Designing a minibinder against a nuclear transport factor 2 family protein from Aureivirga

Target sequence (possibly one domain of the protein): MKEMNKAEEEVWKLEEKYWEVLTNLDLDSYLKLWDEELVAWPSWSENIRTKNEIGGSINFVKQGEFLEFSYTLKPYSVKQYDCVVISIYVVKYIFKNTVTNQIESSKSTRILHTWKKDNGAWKIIGGMNTDPV

Starting binder: SDADELKRELIRRFRRQVDRFIEEIGPDRRFERTLDDLLERFIAALDDMDDDFDDDDLEEIVRNFMRRLSAEALESAH

Backbone model:
Amino acid sequence: MKEMNKAEEEVWKLEEKYWEVLTNLDLDSYLKLWDEELVAWPSWSENIRTKNEIGGSINFVKQGEFLEFSYTLKPYSVKQYDCVVISIYVVKYIFKNTVTNQIESSKSTRILHTWKKDNGAWKIIGGMNTDPV
Amino acid sequence: SDADELKRELIRRFRRQVDRFIEEIGPDRRFERTLDDLLERFIAALDDMDDDFDDDDLEEIVRNFMRRLSAEALESAH
């Protein structure tokens, strides 16, 4: 992977934090990474979604208490354009049955996030994901 | 029979849970189809059970549905 500048490194660390807080079901920390004016198009939806529409589903994740979530990240591009950084990566995630240790579900998805630095903090202002072909 | 009644009650309960999930994230045809497919698989698993099933058989079917619902919830959070 190409050398990243300071802003690109900061954003990549925030992508790592994004998946860590999601794994820990830390909804407050997860939502703080999203800008209030977020516009995104996740692959599960026919429509563009706002921050409030995306954040509501995490309450149902806790219902799978015998399910372990894990992930790996593979960056493809993390590139700064003025006050914006665009990150493009693949996440592979696995849901594992904690009783049997068998994999229940596994998926890879391509993610594009657009980050903007405003008032000293990077926030996601846009995003889209799609499954690899 | 008592087995049929329990199966119907579980289907009703989890259909209601799917409806709540859709209410939380808003209507979406693609997502609704995904959850409907999940619920259909649950119903099919219940229908495949012998009428003399034990509690462990039923619990596994329920836990599998809950695991898959949680996976869909996490996908919709990102």
């Amino acid at each position: 992977m190409k050398e990243m500048n300071k802003a690109e490194e900061e954003v990549w660390k925030l992508e790592e934090k994004y998946w860590e807080v999601l794994t820990n079901l830390d909804l407050d920390s997860y939502l703080k990474l999203w800008d209030e004016e977020l516009v995104a198009w996740p692959s599960w939806s026919e429509n563009i979604r706002t921050k409030n529409e995306i954040g509501g589903s995490i309450n149902f994740v806790k219902q799978g208490e015998f399910l372990e979530f894990s992930y790996t990240l593979k960056p493809y591009s993390v590139k700064q354009y003025d006050c914006v950084v665009i990150s493009i990566y693949v996440v592979k995630y696995i849901f594992k049955n904690t009783v049997t240790n068998q994999i229940e579900s596994s998926k890879s998805t391509r993610i594009l996030h657009t980050w903007k630095k405003d008032n000293g903090a990077w926030k996601i202002i846009g995003g889209m994901n799609t499954d690899p072909v | 029979s008592d087995a049929d009644e329990l199966k119907r009650e579980l289907i009703r309960r989890f259909r209601r849970q799917v409806d709540r999930f859709i209410e939380e994230i808003g209507p979406d045809r693609r997502f609704e189809r995904t959850l409907d497919d999940l619920l259909e698989r649950f119903i099919a698993a219940l229908d495949d059970m012998d009428d003399d099933f034990d509690d462990d058989d039923l619990e596994e079917i329920v836990r599998n549905f809950m695991r898959r619902l949680s996976a869909e919830a996490l996908e919709s959070a990102h």

All structures and binding effects here are computed rather than measured, so they may be mistaken.

Round 1. Phe31Lys and Leu69Val alter the binder's second and third helices. The starting design has no reliable placement on the target, so neither old residue has known partners. Here's the takeaway for the pair: predicted binding deteriorates. The variant is also unplaced. Both substitutions remove hydrophobic bulk, which might weaken the fold or a potential binding face. The starting design remains the baseline.

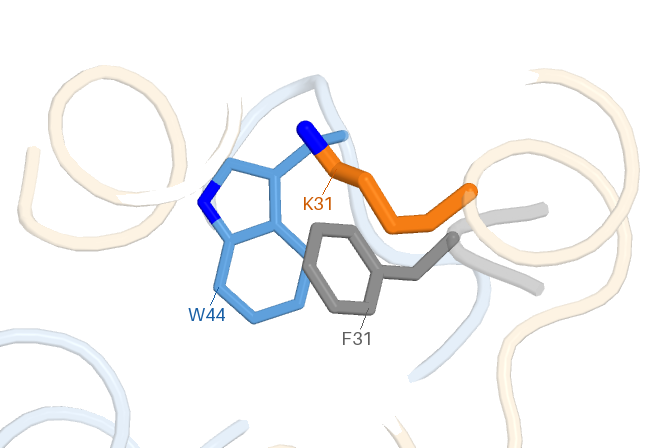
Phe31Lys with target Trp44, showing the old side chain in gray, the new one in orange and the target in blue. Throughout, dashed lines are the polar contacts of just the one model drawn; the text counts only contacts that most of the models share.

Round 2. Leu74Phe and Ser76Phe put aromatic rings near the end of the third helix, where no contacts can yet be assigned. When assessed, the variant is predicted to perform like the baseline. It still finds no settled position, so extra aromatic surface here seems insufficient to anchor it. Neither substitution is kept.

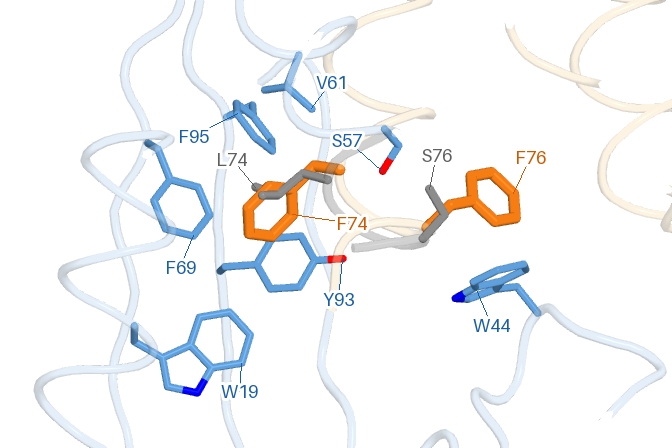
Leu74Phe and Ser76Phe with target residues including Trp44, Phe69, Tyr93 and Phe95.

Round 3. Arg63Lys exchanges one positive side chain for another in the third helix, again without known partners. Predicted affinity afterward is essentially unchanged. Docking stays uncertain, and the charge is the same, which may be why little happens. The baseline stands.

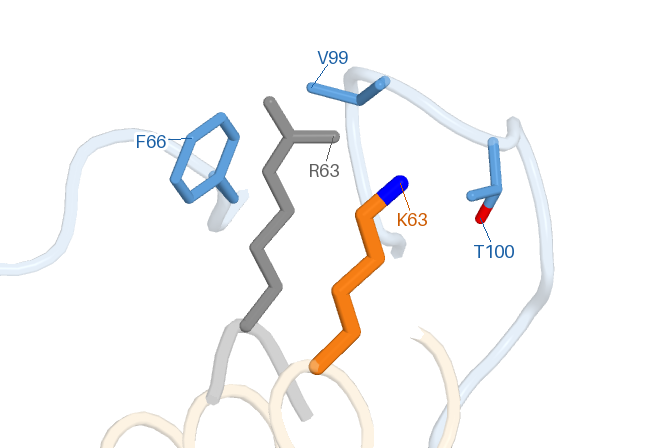
Arg63Lys with target Phe66, Val99 and Thr100.

Round 4. Pro27Leu replaces a proline with no established contacts in the loop between the first two helices. With this substitution, affinity will probably decrease. There is no trustworthy interface to explain why, though proline restricts the backbone and may help shape the turn. Pro27 stays.

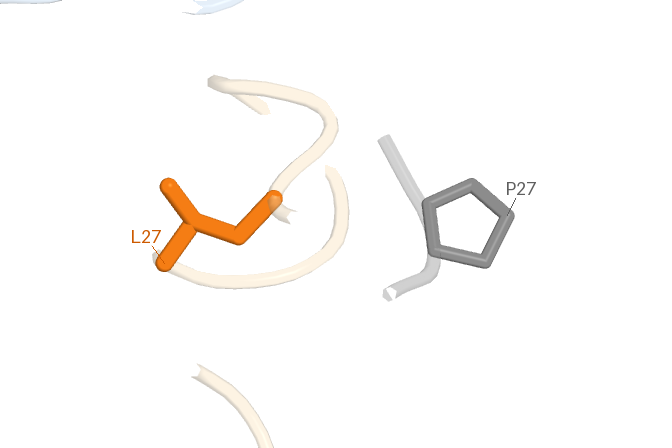
Pro27Leu, with the old binder laid onto the new pose and no target residue near enough to draw.

Round 5. Arg29Lys sits at the start of the second helix, where the arginine's partners are unknown. The takeaway is that predicted binding holds steady. This conservative swap leaves the placement unresolved and is not carried forward.

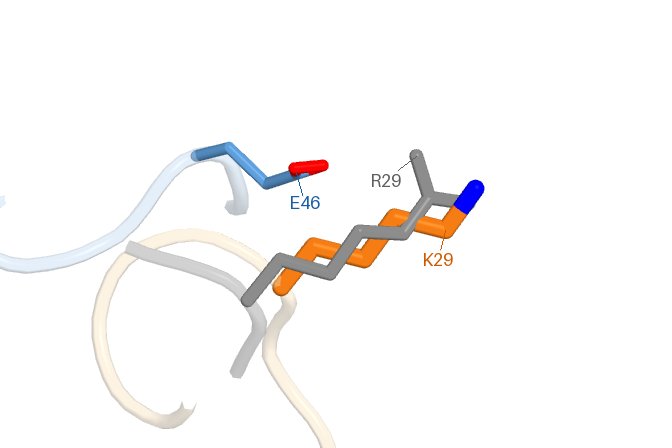
Arg29Lys with target Glu46.

Round 6. His78Phe changes the binder's last residue, which so far has no defined contacts. The variant is predicted to outperform the baseline, and a credible pose appears. The backbone of Phe78 hydrogen bonds to target Tyr18 and His113, while the residue nestles among target Trp34, Ala40, Pro42, Ile54, Gly127 and Asn129. A nonpolar ring probably suits this largely hydrophobic pocket better than the more polar histidine. This becomes the baseline.

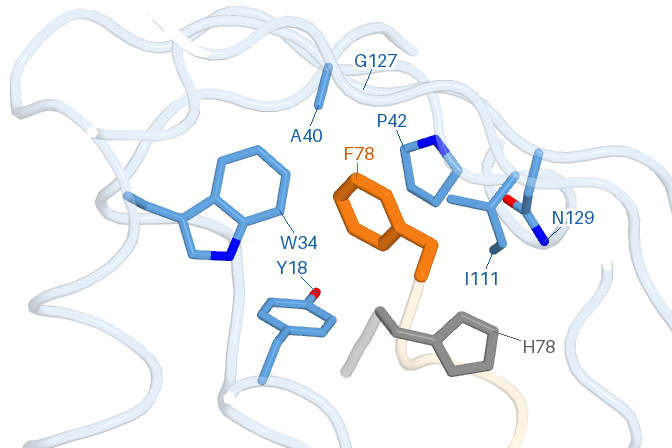
His78Phe with target residues including Tyr18, Trp34, Ala40 and Pro42.

Round 7. Glu24Ile is in the first helix, where the glutamate only grazes target Gly56 and Asn59. Modelled affinity is greatly improved. Ile24 rests against target Gly56 and Phe60, plausibly covering a surface that offers a carboxylate little. The binder's far end also resettles: Glu75 hydrogen bonds to target Tyr93, and the Ala77 backbone to target Tyr18 and Tyr30, while contacts with target Leu22, Val61 and Lys107 lapse. Some of the gain may come from this reseating. Ile24 joins the baseline.

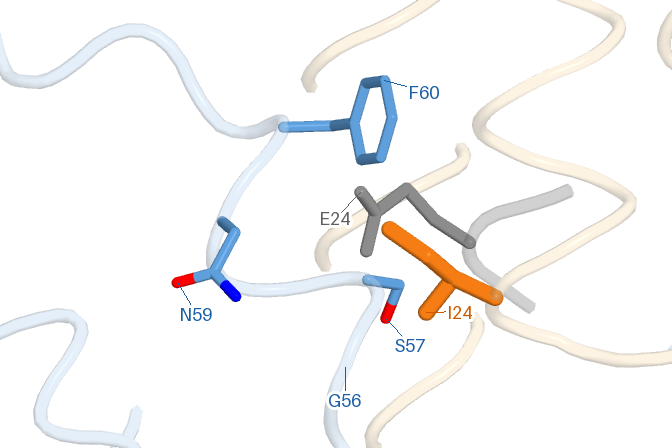
Glu24Ile with target Gly56, Ser57, Asn59 and Phe60.

Round 8. Arg63Ser and Phe78Asn come together. Arg63 leans on target Phe66, and Phe78 now lies among target Trp19, Leu22, Phe69 and Tyr93, its backbone bonded to Tyr18. With both substitutions, affinity will probably fall sharply. The binder no longer docks convincingly. Putting a small polar amide in a hydrophobic pocket is the likelier cause, given round 6, although Ser63 may contribute. Both are discarded.

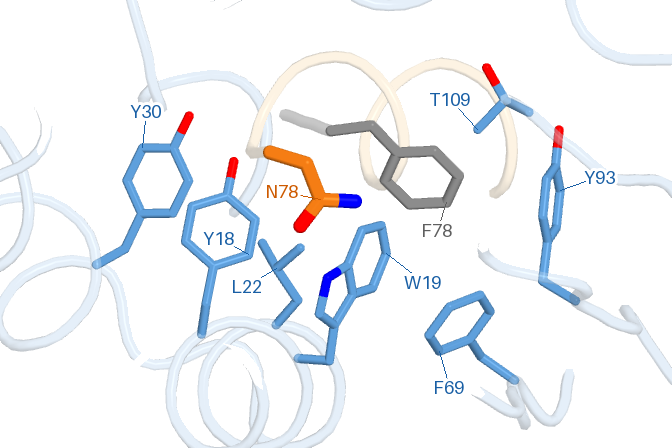
Phe78Asn, with the variant laid onto the earlier pose, among target residues including Trp19, Leu22, Phe69 and Tyr93.

Round 9. Ala73Met and Ala77Phe enlarge two alanines in the third helix. Ala73 touches target Ser57 and Ala77 touches target Tyr30 and Ile58, with backbone hydrogen bonds to Ser57 and to Tyr18 and Tyr30, respectively. The takeaway here is that predicted binding deteriorates badly. Met73 reaches target Phe60 and Phe77 reaches target Leu22, but those backbone bonds vanish, as does the bond from binder Glu75 to target Tyr93. The added bulk probably keeps the helix from seating closely, though either residue could be responsible. The alanines stay.

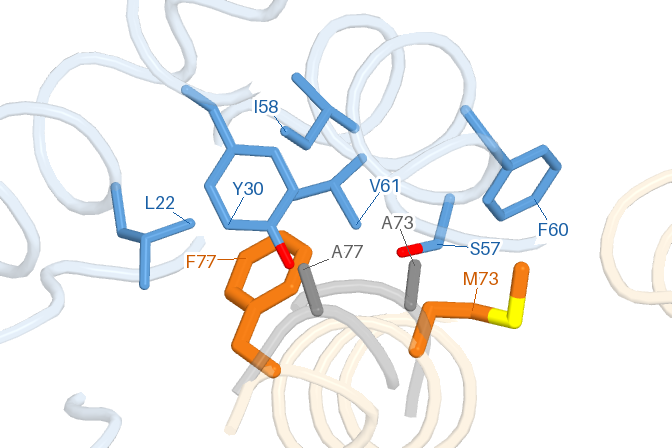
Ala73Met and Ala77Phe with target residues including Leu22, Tyr30, Ser57 and Phe60.

Round 10. Asn64Ile and Arg67Gln lie earlier in the third helix. Asn64 has no lasting partner, while Arg67 lies along target Phe66, Leu67 and Asn97 and forms a salt bridge with Glu104. On assessment, the variant is expected to beat the baseline. Ile64 meets target Val99 and Thr100, and its backbone bonds to Asn97. Gln67 gives up the salt bridge but hydrogen bonds to target Thr98 and the Phe66 backbone, and binder Arg63 pairs with target Glu65. A branched hydrophobe and a neutral amide seem to fit these target loops well, but their shares cannot be separated. Both are carried forward.

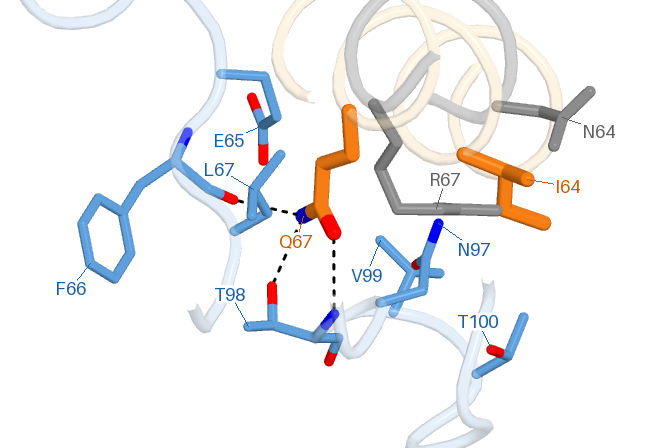
Asn64Ile and Arg67Gln with target residues including Phe66, Asn97, Thr98 and Val99.

Round 11. Phe21Leu is paired with Arg63Lys. Phe21, in the first helix, contacts target Ser57 and Phe60, while Arg63 touches target Val99 and is salt-bridged to Glu65. Computed affinity after the pair is improved. Leu21 keeps the same partners, Lys63 retains only Val99, and binder Arg29 gains contact with target Glu46. These contacts do not clearly explain the gain. Leucine may fit more comfortably, but the neutral result for Arg63Lys in round 3 came from an undocked design and cannot settle the credit. Both enter the baseline.

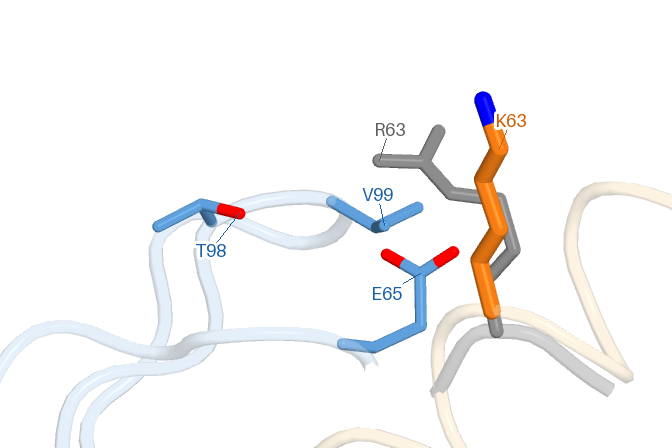
Arg63Lys with target Glu65, Thr98 and Val99.

Round 12. Ser76Tyr and Phe78Arg alter the binder's tip. Ser76 sits against target Trp44, bonding to it through the backbone, and also hydrogen bonds to Ser57; Phe78 occupies its hydrophobic pocket. With these substitutions, affinity will probably drop. Tyr76 still touches Trp44 but loses both bonds. Arg78 keeps target Trp19 and Tyr93 but loses Leu22, Phe69 and the backbone bond to Tyr18. Crowding at 76 and a charge in the pocket are both plausible costs. The baseline is retained.

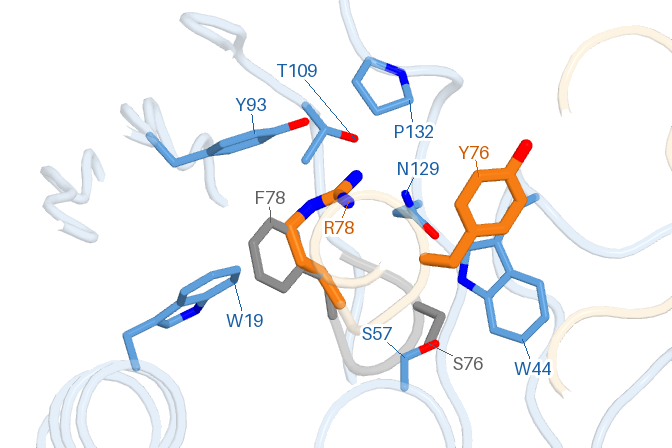
Ser76Tyr and Phe78Arg with target residues including Trp19, Trp44, Ser57 and Tyr93.

Round 13. Glu75Ile and Ser76Gly remove neighboring polar side chains. Glu75 hydrogen bonds to target Tyr93 and forms a salt bridge with Lys107, while Ser76 engages target Trp44 and Ser57. The takeaway for this pair is weaker predicted binding. Ile75 turns to target Trp44 and Phe95, and Gly76 keeps only the backbone bond to Trp44. The new nonpolar contacts apparently do not repay the lost polar ones, and glycine may also loosen the helix. Neither is kept.

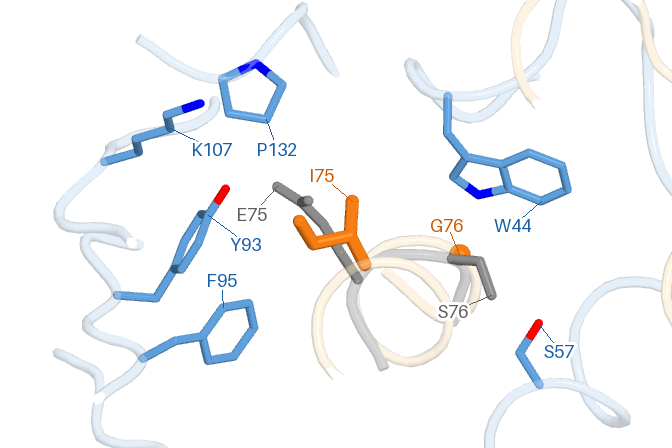
Glu75Ile and Ser76Gly with target residues including Trp44, Ser57, Tyr93 and Lys107.

Round 14. Gln17Arg lengthens a first-helix residue that just brushes target Phe60. The variant is predicted to perform about as well as the baseline. Arg17 lies against Phe60 and bonds to its backbone, but binder Arg20 loses its hydrogen bond to target Gln63, and Leu21 parts from target Ser57. The gains and losses may simply cancel, and Gln17 stays.

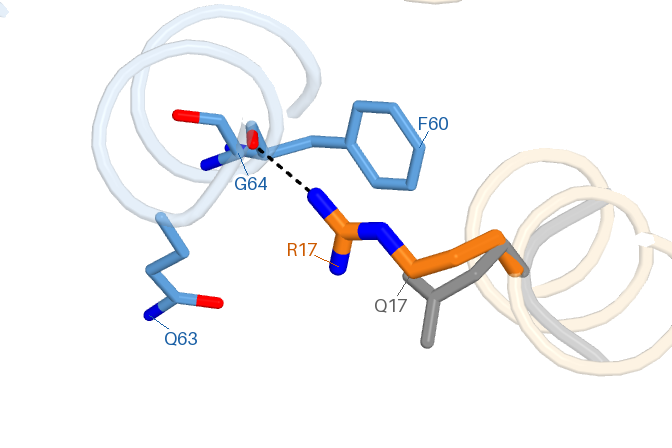
Gln17Arg with target Phe60, Gln63 and Gly64.

Round 15. Leu21Phe and Leu74Glu replace two leucines. Leu21 contacts target Ser57 and Phe60, and Leu74, in the third helix, contacts target Phe69 and Phe95. Predicted affinity afterward is greatly reduced, and no dependable pose remains. Earlier designs dock with Phe21, so suspicion falls mainly on Glu74, whose charge would be costly to bury between aromatic rings. Both leucines remain.

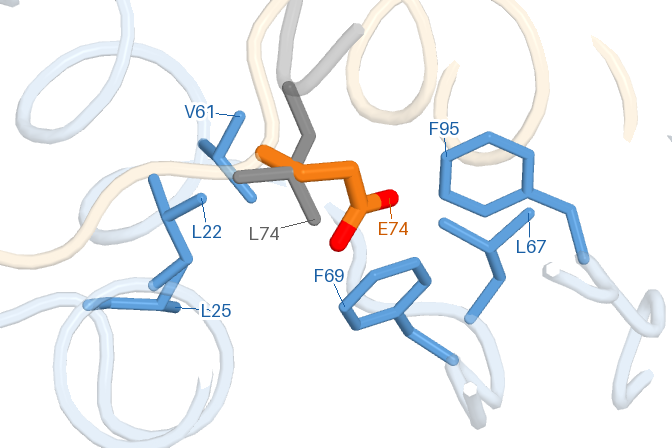
Leu74Glu, with the variant laid onto the earlier pose, among target residues including Leu67, Phe69 and Phe95.

Round 16. Met66Phe changes a third-helix residue that rests against target Glu65. With this substitution, affinity will probably stay put. Phe66 in the binder touches the same glutamate, while the backbone bond from Ile64 to target Asn97 drops out. The ring finds no new partner, which may explain the indifference. Met66 is retained.

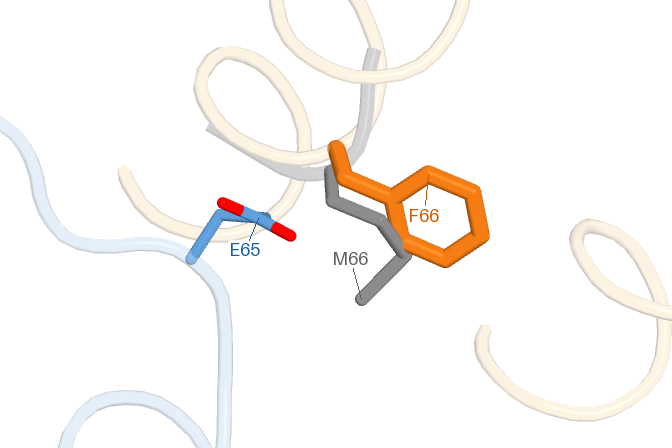
Met66Phe with target Glu65.

Round 17. Asp28Leu is in the loop after the first helix. Asp28 hydrogen bonds to target Ser45, Asn47 and the Glu46 backbone, and forms a salt bridge with Arg49. Here's the takeaway: predicted binding deteriorates. Leu28 touches target Trp44 and Glu46 but can make none of those side-chain bonds, and binder Arg29 and Arg30 lose their packing against the same target loop. That loop appears to need a compact hydrogen-bond acceptor, so Asp28 stays.

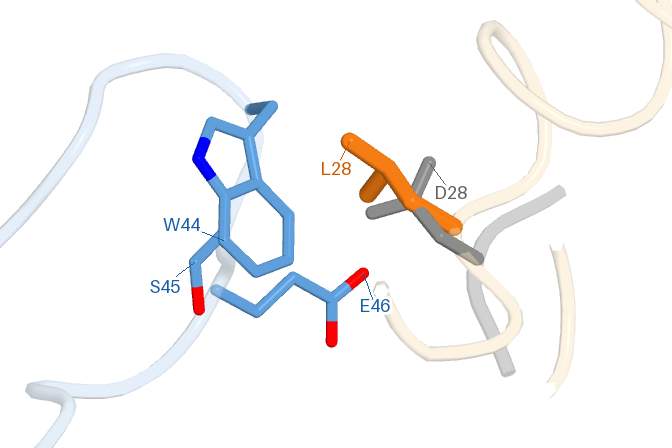
Asp28Leu, with the old binder laid onto the new pose, beside target Trp44, Ser45 and Glu46.

The best design overall comes from round 11 and carries Phe21Leu, Glu24Ile, Arg63Lys, Asn64Ile, Arg67Gln and His78Phe. It has a confidently modelled interface and is predicted to bind far better than the start.

Final binder: SDADELKRELIRRFRRQVDRLIEIIGPDRRFERTLDDLLERFIAALDDMDDDFDDDDLEEIVKIFMQRLSAEALESAF

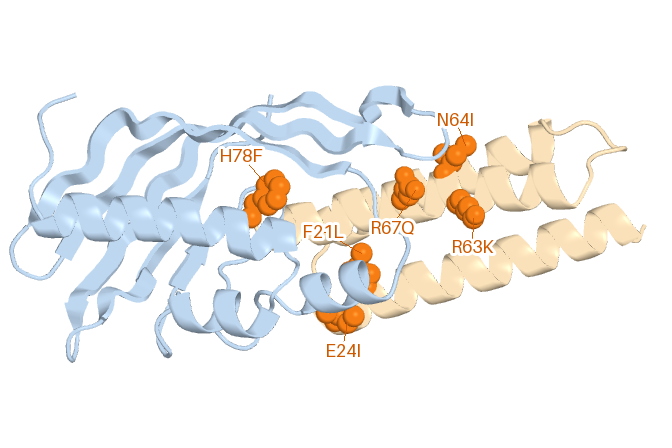
The final complex, with the target pale blue, the binder pale orange and the side chains that differ from the start as orange spheres.

The predictions favor hydrophobic anchors in a few places: Phe78 among target Trp19, Leu22, Phe69 and Tyr93, Leu74 against target Phe69 and Phe95, and Ile24 with Leu21 over target Phe60. Single substitutions support Phe78 and Ile24, while the leucines rest on paired changes.

Around those anchors, they favor well-matched polar groups: Asp28 for the target loop from Ser45 to Arg49 and, less certainly, Glu75 for target Tyr93 and Lys107 and Ser76 for target Ser57. Ile64 and Gln67 together suit the target's Asn97 to Thr100 stretch, while positions 17 and 66 tolerate the alternatives tried. The changes to avoid, on these predictions, are polar or charged residues at 74 and 78, added bulk at 73 and 77 together, and hydrophobic replacements that sacrifice an established hydrogen-bond network.